# A nanobody against a HigA family antidote protein

The surface this nanobody covers is mostly helical. One target helix presents valine, glutamates, tyrosine and arginine, another adds leucine, methionine and more arginines, and loops border both. The target is a HigA family addiction module antidote protein from Bacteroidales, possibly a single domain of it.

Target sequence: MNELTAYIPTHPGAVIKEELEYRQISQKKFAELVSMPYSMLNEILNGKRPVSAEFALSVEAALGISADLLGRMQTRYNFTLARKDQKTLARLDAIRNICASLL

Starting nanobody: QVQLVESGGGLVQPGGSLRLSCVASGFTVRTYFANWFRQAPGKEREFVAGVRLNGDRTYYADSVKGRFTVSRDDAKNTVYLQMNSLKPEDTGVYYCKRLILEILSMLWGQGTQVTVSS

In silico complex, binder last:
């Protein structure tokens, strides 16, 4: 993994993962508590799967972390990555060219 | 631009005390939570202590419980780590990590060296 410290958006799963670690709650146990497959929870906590609204509310109920915060973090994360993605940028340029008359 | 700046490190004898500070510079920001980590040379960075937004919940690694106290002063946008009864194994670079609400991201400070040695 690159250790360079540029500003990088934080996936909301990282917040949840840290809270579980600090409270000494295993991911397996937490998956049971929120009725979620362990593999799906692991993917969310490692930033490989988005935090849904329903999951964010479950986390709020279980751990007290603001579901609103988690949702806003997920949205910011998604847009930050999409705006830097070269395939997306190329697609957007193509759309702008085709749809120029609509603006 | 938000930067986190740690200070208060230094050389201290075993049994001594230090108080670390983590100040956000640039502009006043709101922090959802703040954590302290430490890293000795050749080792992985490890969690030390953390505090939530309003200070009503704190967490400590087992190795520092009873000796370290984390706190915050929201008016100064500063997070503190009071370290008492320091031991040689507490030696390392101490980093502050904070979730900053205005940018919805965690940031790391650049670290402050703590050396506990006779």
């Amino acid at each position: 993994m690159n250790e360079l410290t540029a500003y990088i958006p934080t996936h909301p799963g990282a917040v949840i993962k840290e809270e579980l670690e600090y409270r000494q709650i295993s991911q397996k146990k937490f998956a049971e508590l929120v009725s979620m497959p362990y593999s799906m929870l692991n993917e969310i906590l490692n930033g490989k799967r988005p935090v849904s609204a329903e999951f964010a509310l479950s986390v709020e109920a279980a751990l007290g972390i603001s579901a609103d915060l988690l949702g806003r973090m997920q949205t910011r994360y998604n847009f930050t990555l999409a705006r830097k993605d070269q395939k997306t940028l190329a697609r957007l340029d193509a759309i702008r060219n085709i749809c120029a008359s609509l603006l | 631009q938000v930067q986190l700046v740690e200070s208060g490190g230094g050389l201290v004898q075993p049994g001594g005390s230090l108080r670390l500070s983590c100040v956000a510079s640039g502009f006043t920001v709101r922090t959802y939570f703040a954590n302290w980590f430490r890293q000795a040379p050749g080792k992985e960075r490890e969690f030390v202590a953390g505090v939530r937004l309003n200070g009503d919940r704190t967490y400590y690694a087992d190795s520092v419980k009873g000796r370290f106290t984390v706190s915050r002063d929201d008016a100064k946008n500063t997070v503190y780590l009071q370290m008492n009864s320091l031991k040689p194994e507490d030696t390392g670079v101490y980093y502050c990590k904070r979730l900053i609400l205005e940018i919805l991201s965690m940031l790391w400070g650049q670290g402050t060296q703590v050396t506990v040695s006779s």

All structures and effects on binding here come from a prediction model, not from laboratory tests. Nanobody numbering is sequential along the chain. Every edit is to the binder, and each mutant is built on and compared with the running best, initially the starting nanobody.

## The charged helix and the edges of the site

Is R57->L/K97->F, in CDR2 and CDR3, a neutral change as far as binding goes?

Result: No, it is predicted to be detrimental. Beforehand, binder R57 lies against the similarly charged target R23, and binder K97 forms a salt bridge with target E18. The mutant cannot be placed reliably, so its contacts are unknown. Losing the salt bridge is a plausible cause, but the edits are not separated here.

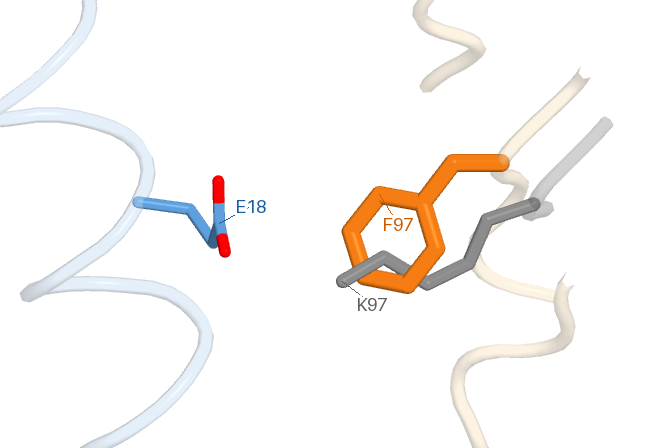
K97->F beside target E18, with the old side chain gray, the new one orange and target residues blue. Throughout, dashed lines are the polar contacts of just the one model drawn; a bond that most other predictions lack is treated as absent in the text.

True or false: compared with the running best, Y59->F in CDR2 changes binding very little.

Result: True, by prediction. The tyrosine hydrogen-bonds to target E19 and R23 and rests against Y22 and R23. Phenylalanine lacks the hydroxyl and only grazes E19 and R23. These exposed hydrogen bonds may be worth little because water can replace them. Y59 stays.

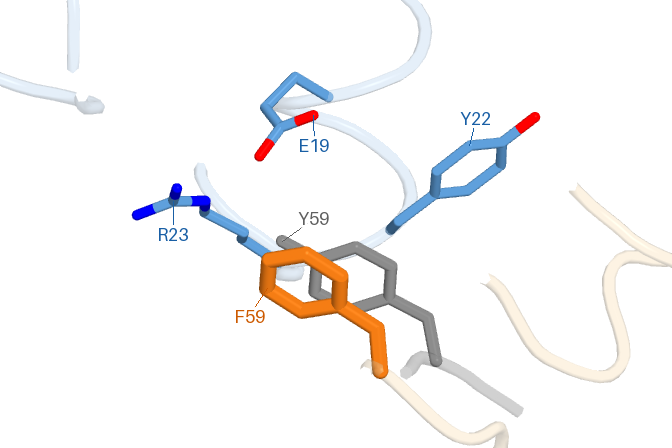
Y59->F with target E19, Y22 and R23.

What is the predicted effect of L101->R, in CDR3, on complex formation?

Result: It is predicted to be about unaffected. The leucine only brushes target L69. Arginine brings a positive charge near target R72, while the backbone of binder V2 gains a hydrogen bond to target Y7. The position seems peripheral enough to tolerate charge. The edit is not kept.

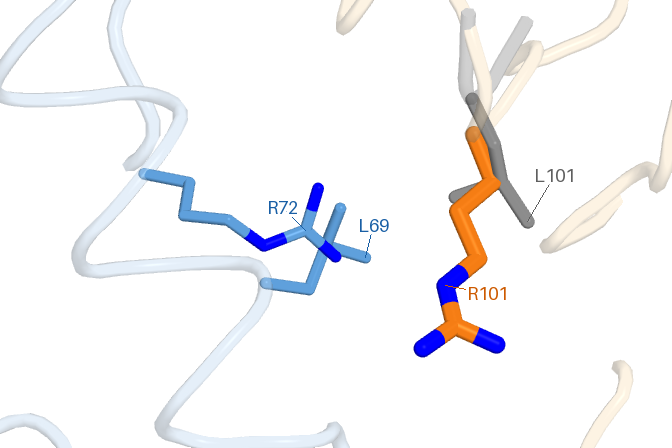
L101->R with target L69 and R72.

What is your verdict on Y32->E in CDR1: a help, a hindrance or neither?

Result: Neither, in the model. Glutamate loses the tyrosine's hydrogen bond to the backbone of target S66 but still leans on L69, suggesting that the ring and its bond are dispensable. Y32 stays.

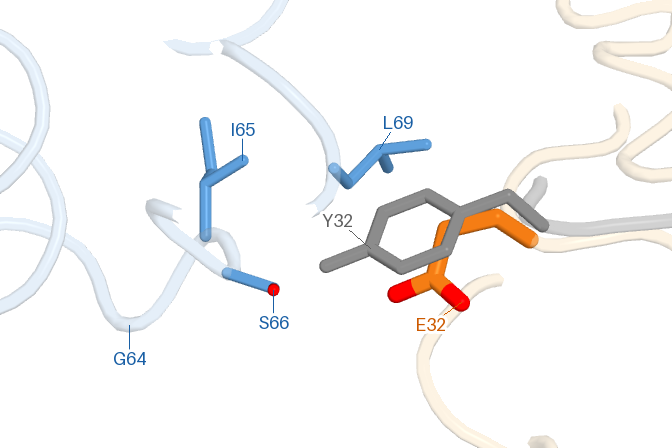
Y32->E with target G64, I65, S66 and L69.

## CDR3 between the helices

Is K97->Y, on its own, neutral for binding?

Result: No, it is predicted to be harmful, and the model finds no dependable placement. Tyrosine removes the positive charge paired with target E18 and puts a rigid ring in its place. Either could matter, and the same reasoning fits the earlier mutant containing F97. K97 stays.

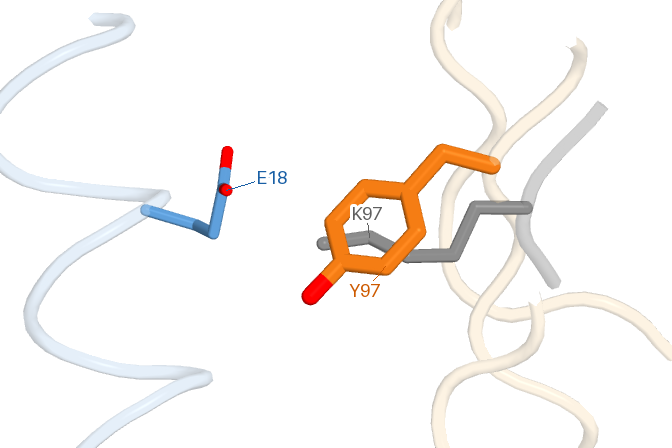
K97->Y with target E18.

True or false: L99->W in CDR3 makes little difference to binding.

Result: False; predicted binding deteriorates. Leucine nestles against target M73, whereas the tryptophan mutant has no trustworthy modelled arrangement. The large ring may not fit a space that suits leucine. The edit is dropped.

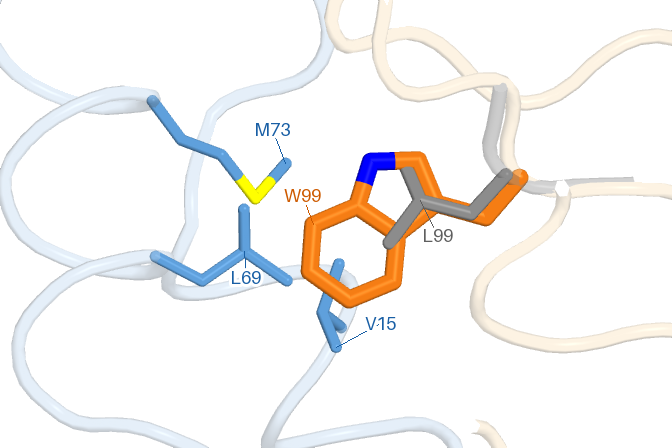
L99->W with target V15, L69 and M73.

How is M106->F, in CDR3, expected to affect complex formation?

Result: Complex formation is predicted to be favoured, and this becomes the running best. Both residues hydrogen-bond through their backbone to target T10 and lie against T10, V15 and E18. With the partners unchanged, the gain may come from a flat, rigid ring covering this patch better than flexible methionine does.

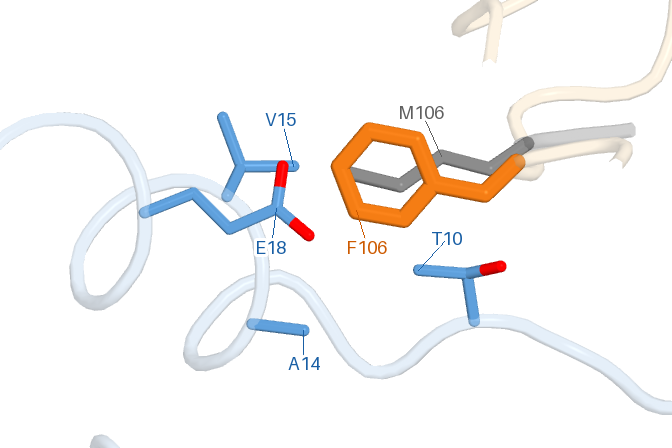
M106->F with target T10, A14, V15 and E18.

## Around target Y22 and the nonpolar patches

Is N35->V in CDR1 a help, a hindrance or neither?

Result: A predicted help, and it is carried forward alongside F106. Asparagine hydrogen-bonds to target Y22 in the starting model, but in the running best it simply sits against that residue. Valine keeps the contact, and probably suits an aromatic neighbour because it has no polar group to strip of water.

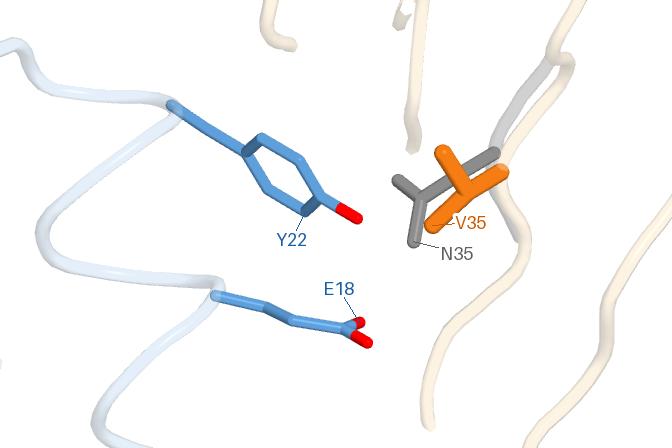
N35->V with target E18 and Y22.

Does V35->N/F106->L leave binding as it is?

Result: No, it is predicted to be strongly detrimental. N35 still meets target Y22 and adds a hydrogen bond to E18. L106 retains the backbone bond and contact with T10 but loses V15 and E18. Binder Y59 also loses its hold on target E19 and R23. Undoing the valine gain and shrinking residue 106 may both contribute, in unknown shares. V35 and F106 stay.

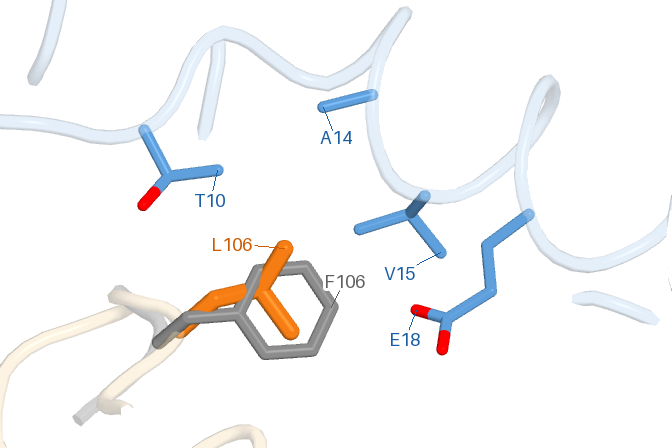
F106->L with target T10, A14, V15 and E18.

True or false: F33->L/L104->W, in CDR1 and CDR3, changes binding very little.

Result: False; computed binding worsens. Binder F33 rests on target Y22 in the running best, and leucine hardly reaches it. W104 keeps leucine's contacts with target R72, M73 and R76, and adds L69 and a backbone-to-backbone hydrogen bond with T10. Binder S105 gains a bond to the backbone of target I8, but binder I103 loses its backbone bond to R76. The new contacts bring no net benefit, and neither edit can be singled out. Both are dropped.

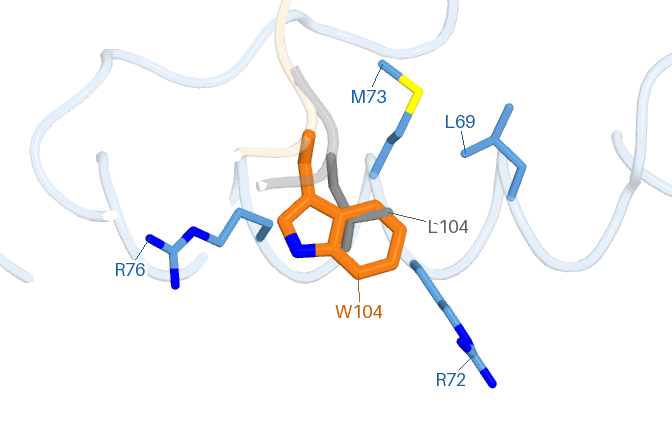
L104->W with target L69, R72, M73 and R76.

## CDR3 along the target's N-terminal loop

What effect would you predict for S105->A on complex formation?

Result: It is predicted to be essentially unaffected. Serine skims target I8, P9 and T10, and alanine skims I8 and T10. The hydroxyl appears to contribute little in this design. S105 stays.

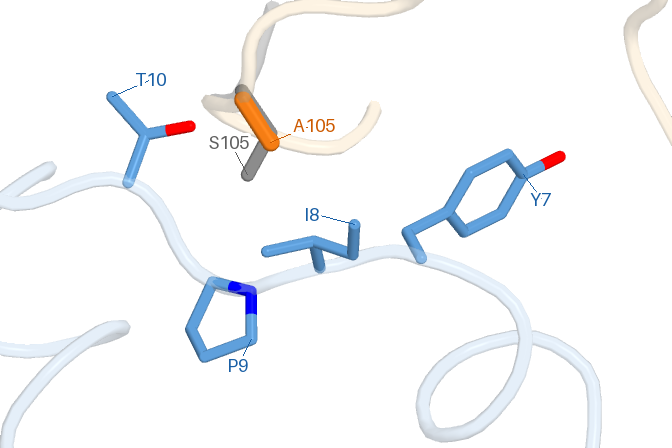
S105->A with target Y7, I8, P9 and T10.

And your verdict on S105->P: help, hindrance or neither?

Result: A large predicted hindrance, with no reliable position for the binder. Since alanine is tolerated, losing serine's light contacts is an unlikely explanation. Proline restricts the backbone and lacks an amide hydrogen, which could disturb the stretch where neighbouring F106 bonds to target T10. The edit is dropped.

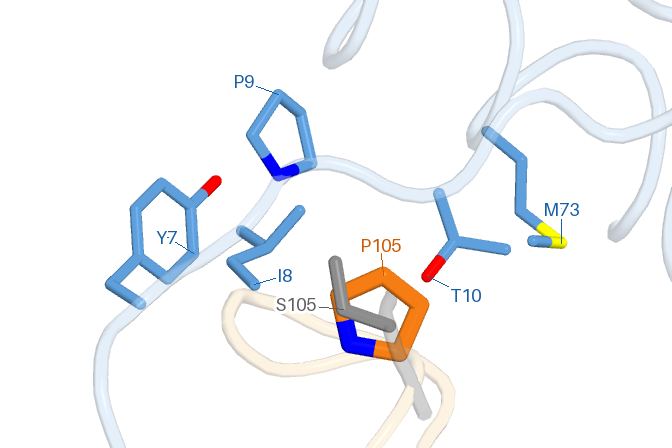
S105->P laid onto the earlier design's pose, with target Y7, I8, P9, T10 and M73.

## CDR2 and CDR3 across the site

Is L53->W/G55->D in CDR2 a neutral change for binding?

Result: No, it is predicted to be beneficial, and both edits join the running best. Neither position touches the target consistently, before or after. Nearby, binder R52 now meets target G64, and binder N54 hydrogen-bonds to the G64 backbone. The pair may reshape CDR2, but the contacts do not establish a cause, and neither edit can take the credit alone.

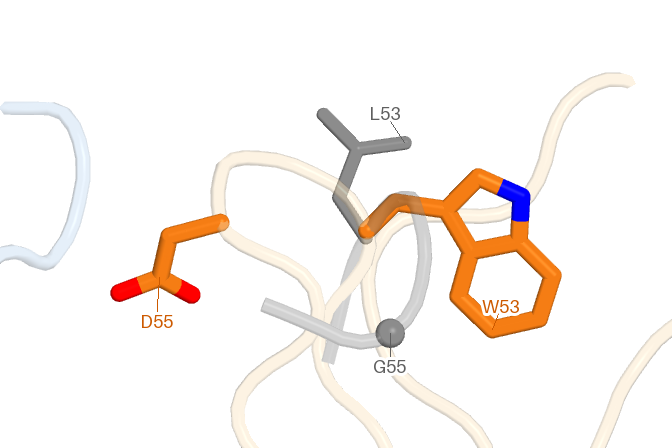
L53->W/G55->D, with no target residue close enough to be drawn.

True or false: on this running best, S105->P changes binding very little.

Result: False; predicted binding deteriorates sharply, again without a credible placement. Serine now hydrogen-bonds to the backbone of target T10, which proline cannot do. Proline also fares badly without that bond to lose, so backbone geometry remains the likelier reason. S105 stays.

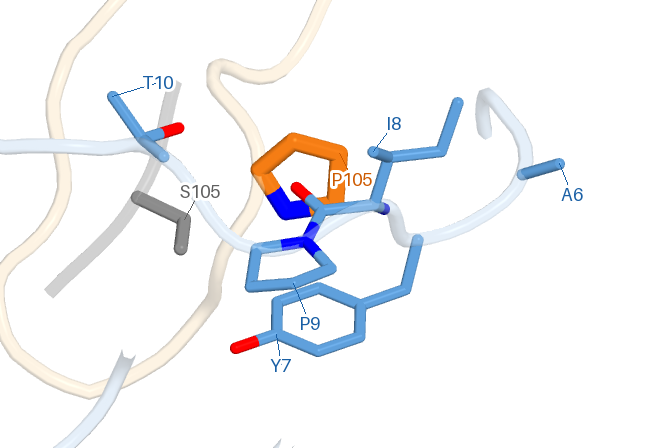
S105->P laid onto the earlier design's pose, with target A6, Y7, I8, P9 and T10.

How do you expect L99->M to affect complex formation?

Result: Complex formation is predicted to be strongly disfavoured. Methionine touches target M73 just as leucine does. Elsewhere, binder R57 settles against target R23, and binder S105 loses its bond to the T10 backbone. These shifts hardly explain so large a drop. Taken with the tryptophan mutant, it suggests that leucine's compact, branched shape matters. L99 stays.

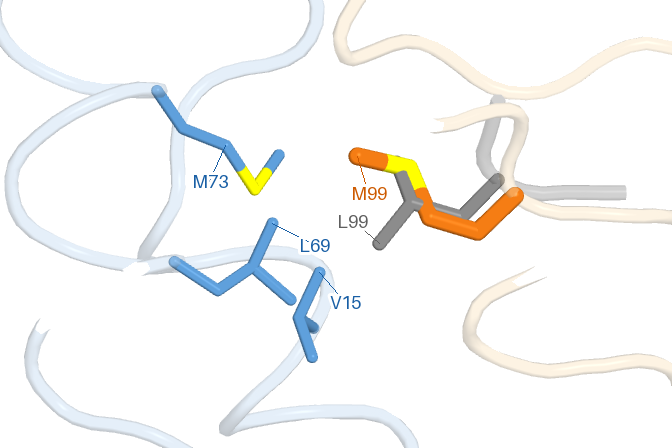
L99->M with target V15, L69 and M73.

Is N54->P/K97->R, in CDR2 and CDR3, a help, a hindrance or neither?

Result: Neither, according to the prediction. Arginine preserves the salt bridge with target E18, consistent with charge being what matters at 97. Proline gives up the hydrogen bond to the target G64 backbone. Also lost are binder R52's contact with G64, S105's bond to T10 and F106's contact with E18. These may be individually minor, or arginine may offset them. The running best is unchanged.

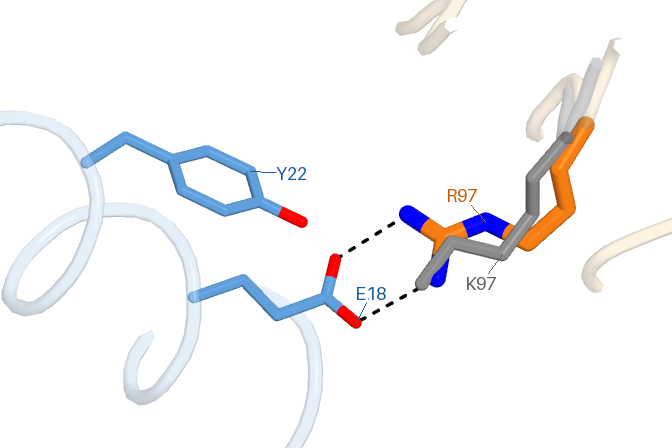
K97->R with target E18 and Y22.

## What this target wants

The best design overall carries N35->V/L53->W/G55->D/M106->F. Its predicted binding is far better than the starting nanobody's, and its interface is modelled with confidence.

Final nanobody: QVQLVESGGGLVQPGGSLRLSCVASGFTVRTYFAVWFRQAPGKEREFVAGVRWNDDRTYYADSVKGRFTVSRDDAKNTVYLQMNSLKPEDTGVYYCKRLILEILSFLWGQGTQVTVSS

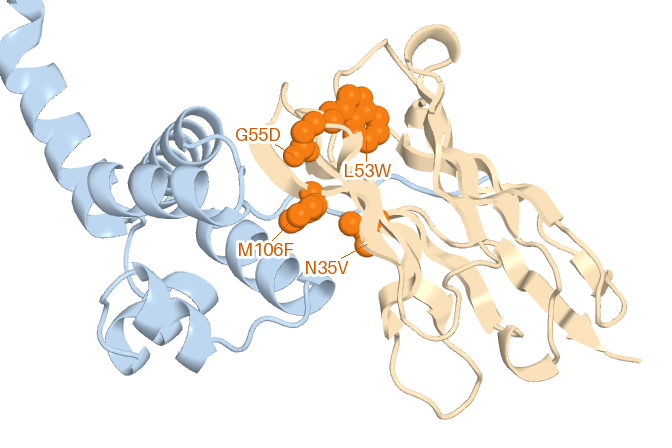
The whole final complex, with the target pale blue, the binder pale orange and side chains that differ from the start as orange spheres.

The predictions favor a positive side chain at binder position 97, opposite target E18, surrounded by well-fitted nonpolar contacts. These are leucine at 99 against target M73, phenylalanine at 106 over T10, V15 and E18, and valine at 35 against Y22. They also favor W53 and D55 as a pair, seemingly for an indirect effect on CDR2.

Binder F33 and L104 are worth retaining, though they are only tested together. In the final model, binder F47 also meets target Y22, R52 pairs with E19, and the I103 backbone bonds to R76, but no edit tests these residues. Positions 32, 59 and 101 tolerate the replacements tried without gain, as 105 does alanine.

The predictions argue against an aromatic residue at 97, tryptophan or methionine at 99, proline at 105, and the combination of N35 with L106. Across these mutants, side-chain shape, the charge facing E18 and an undistorted CDR3 backbone appear to matter more than extra hydrogen bonds.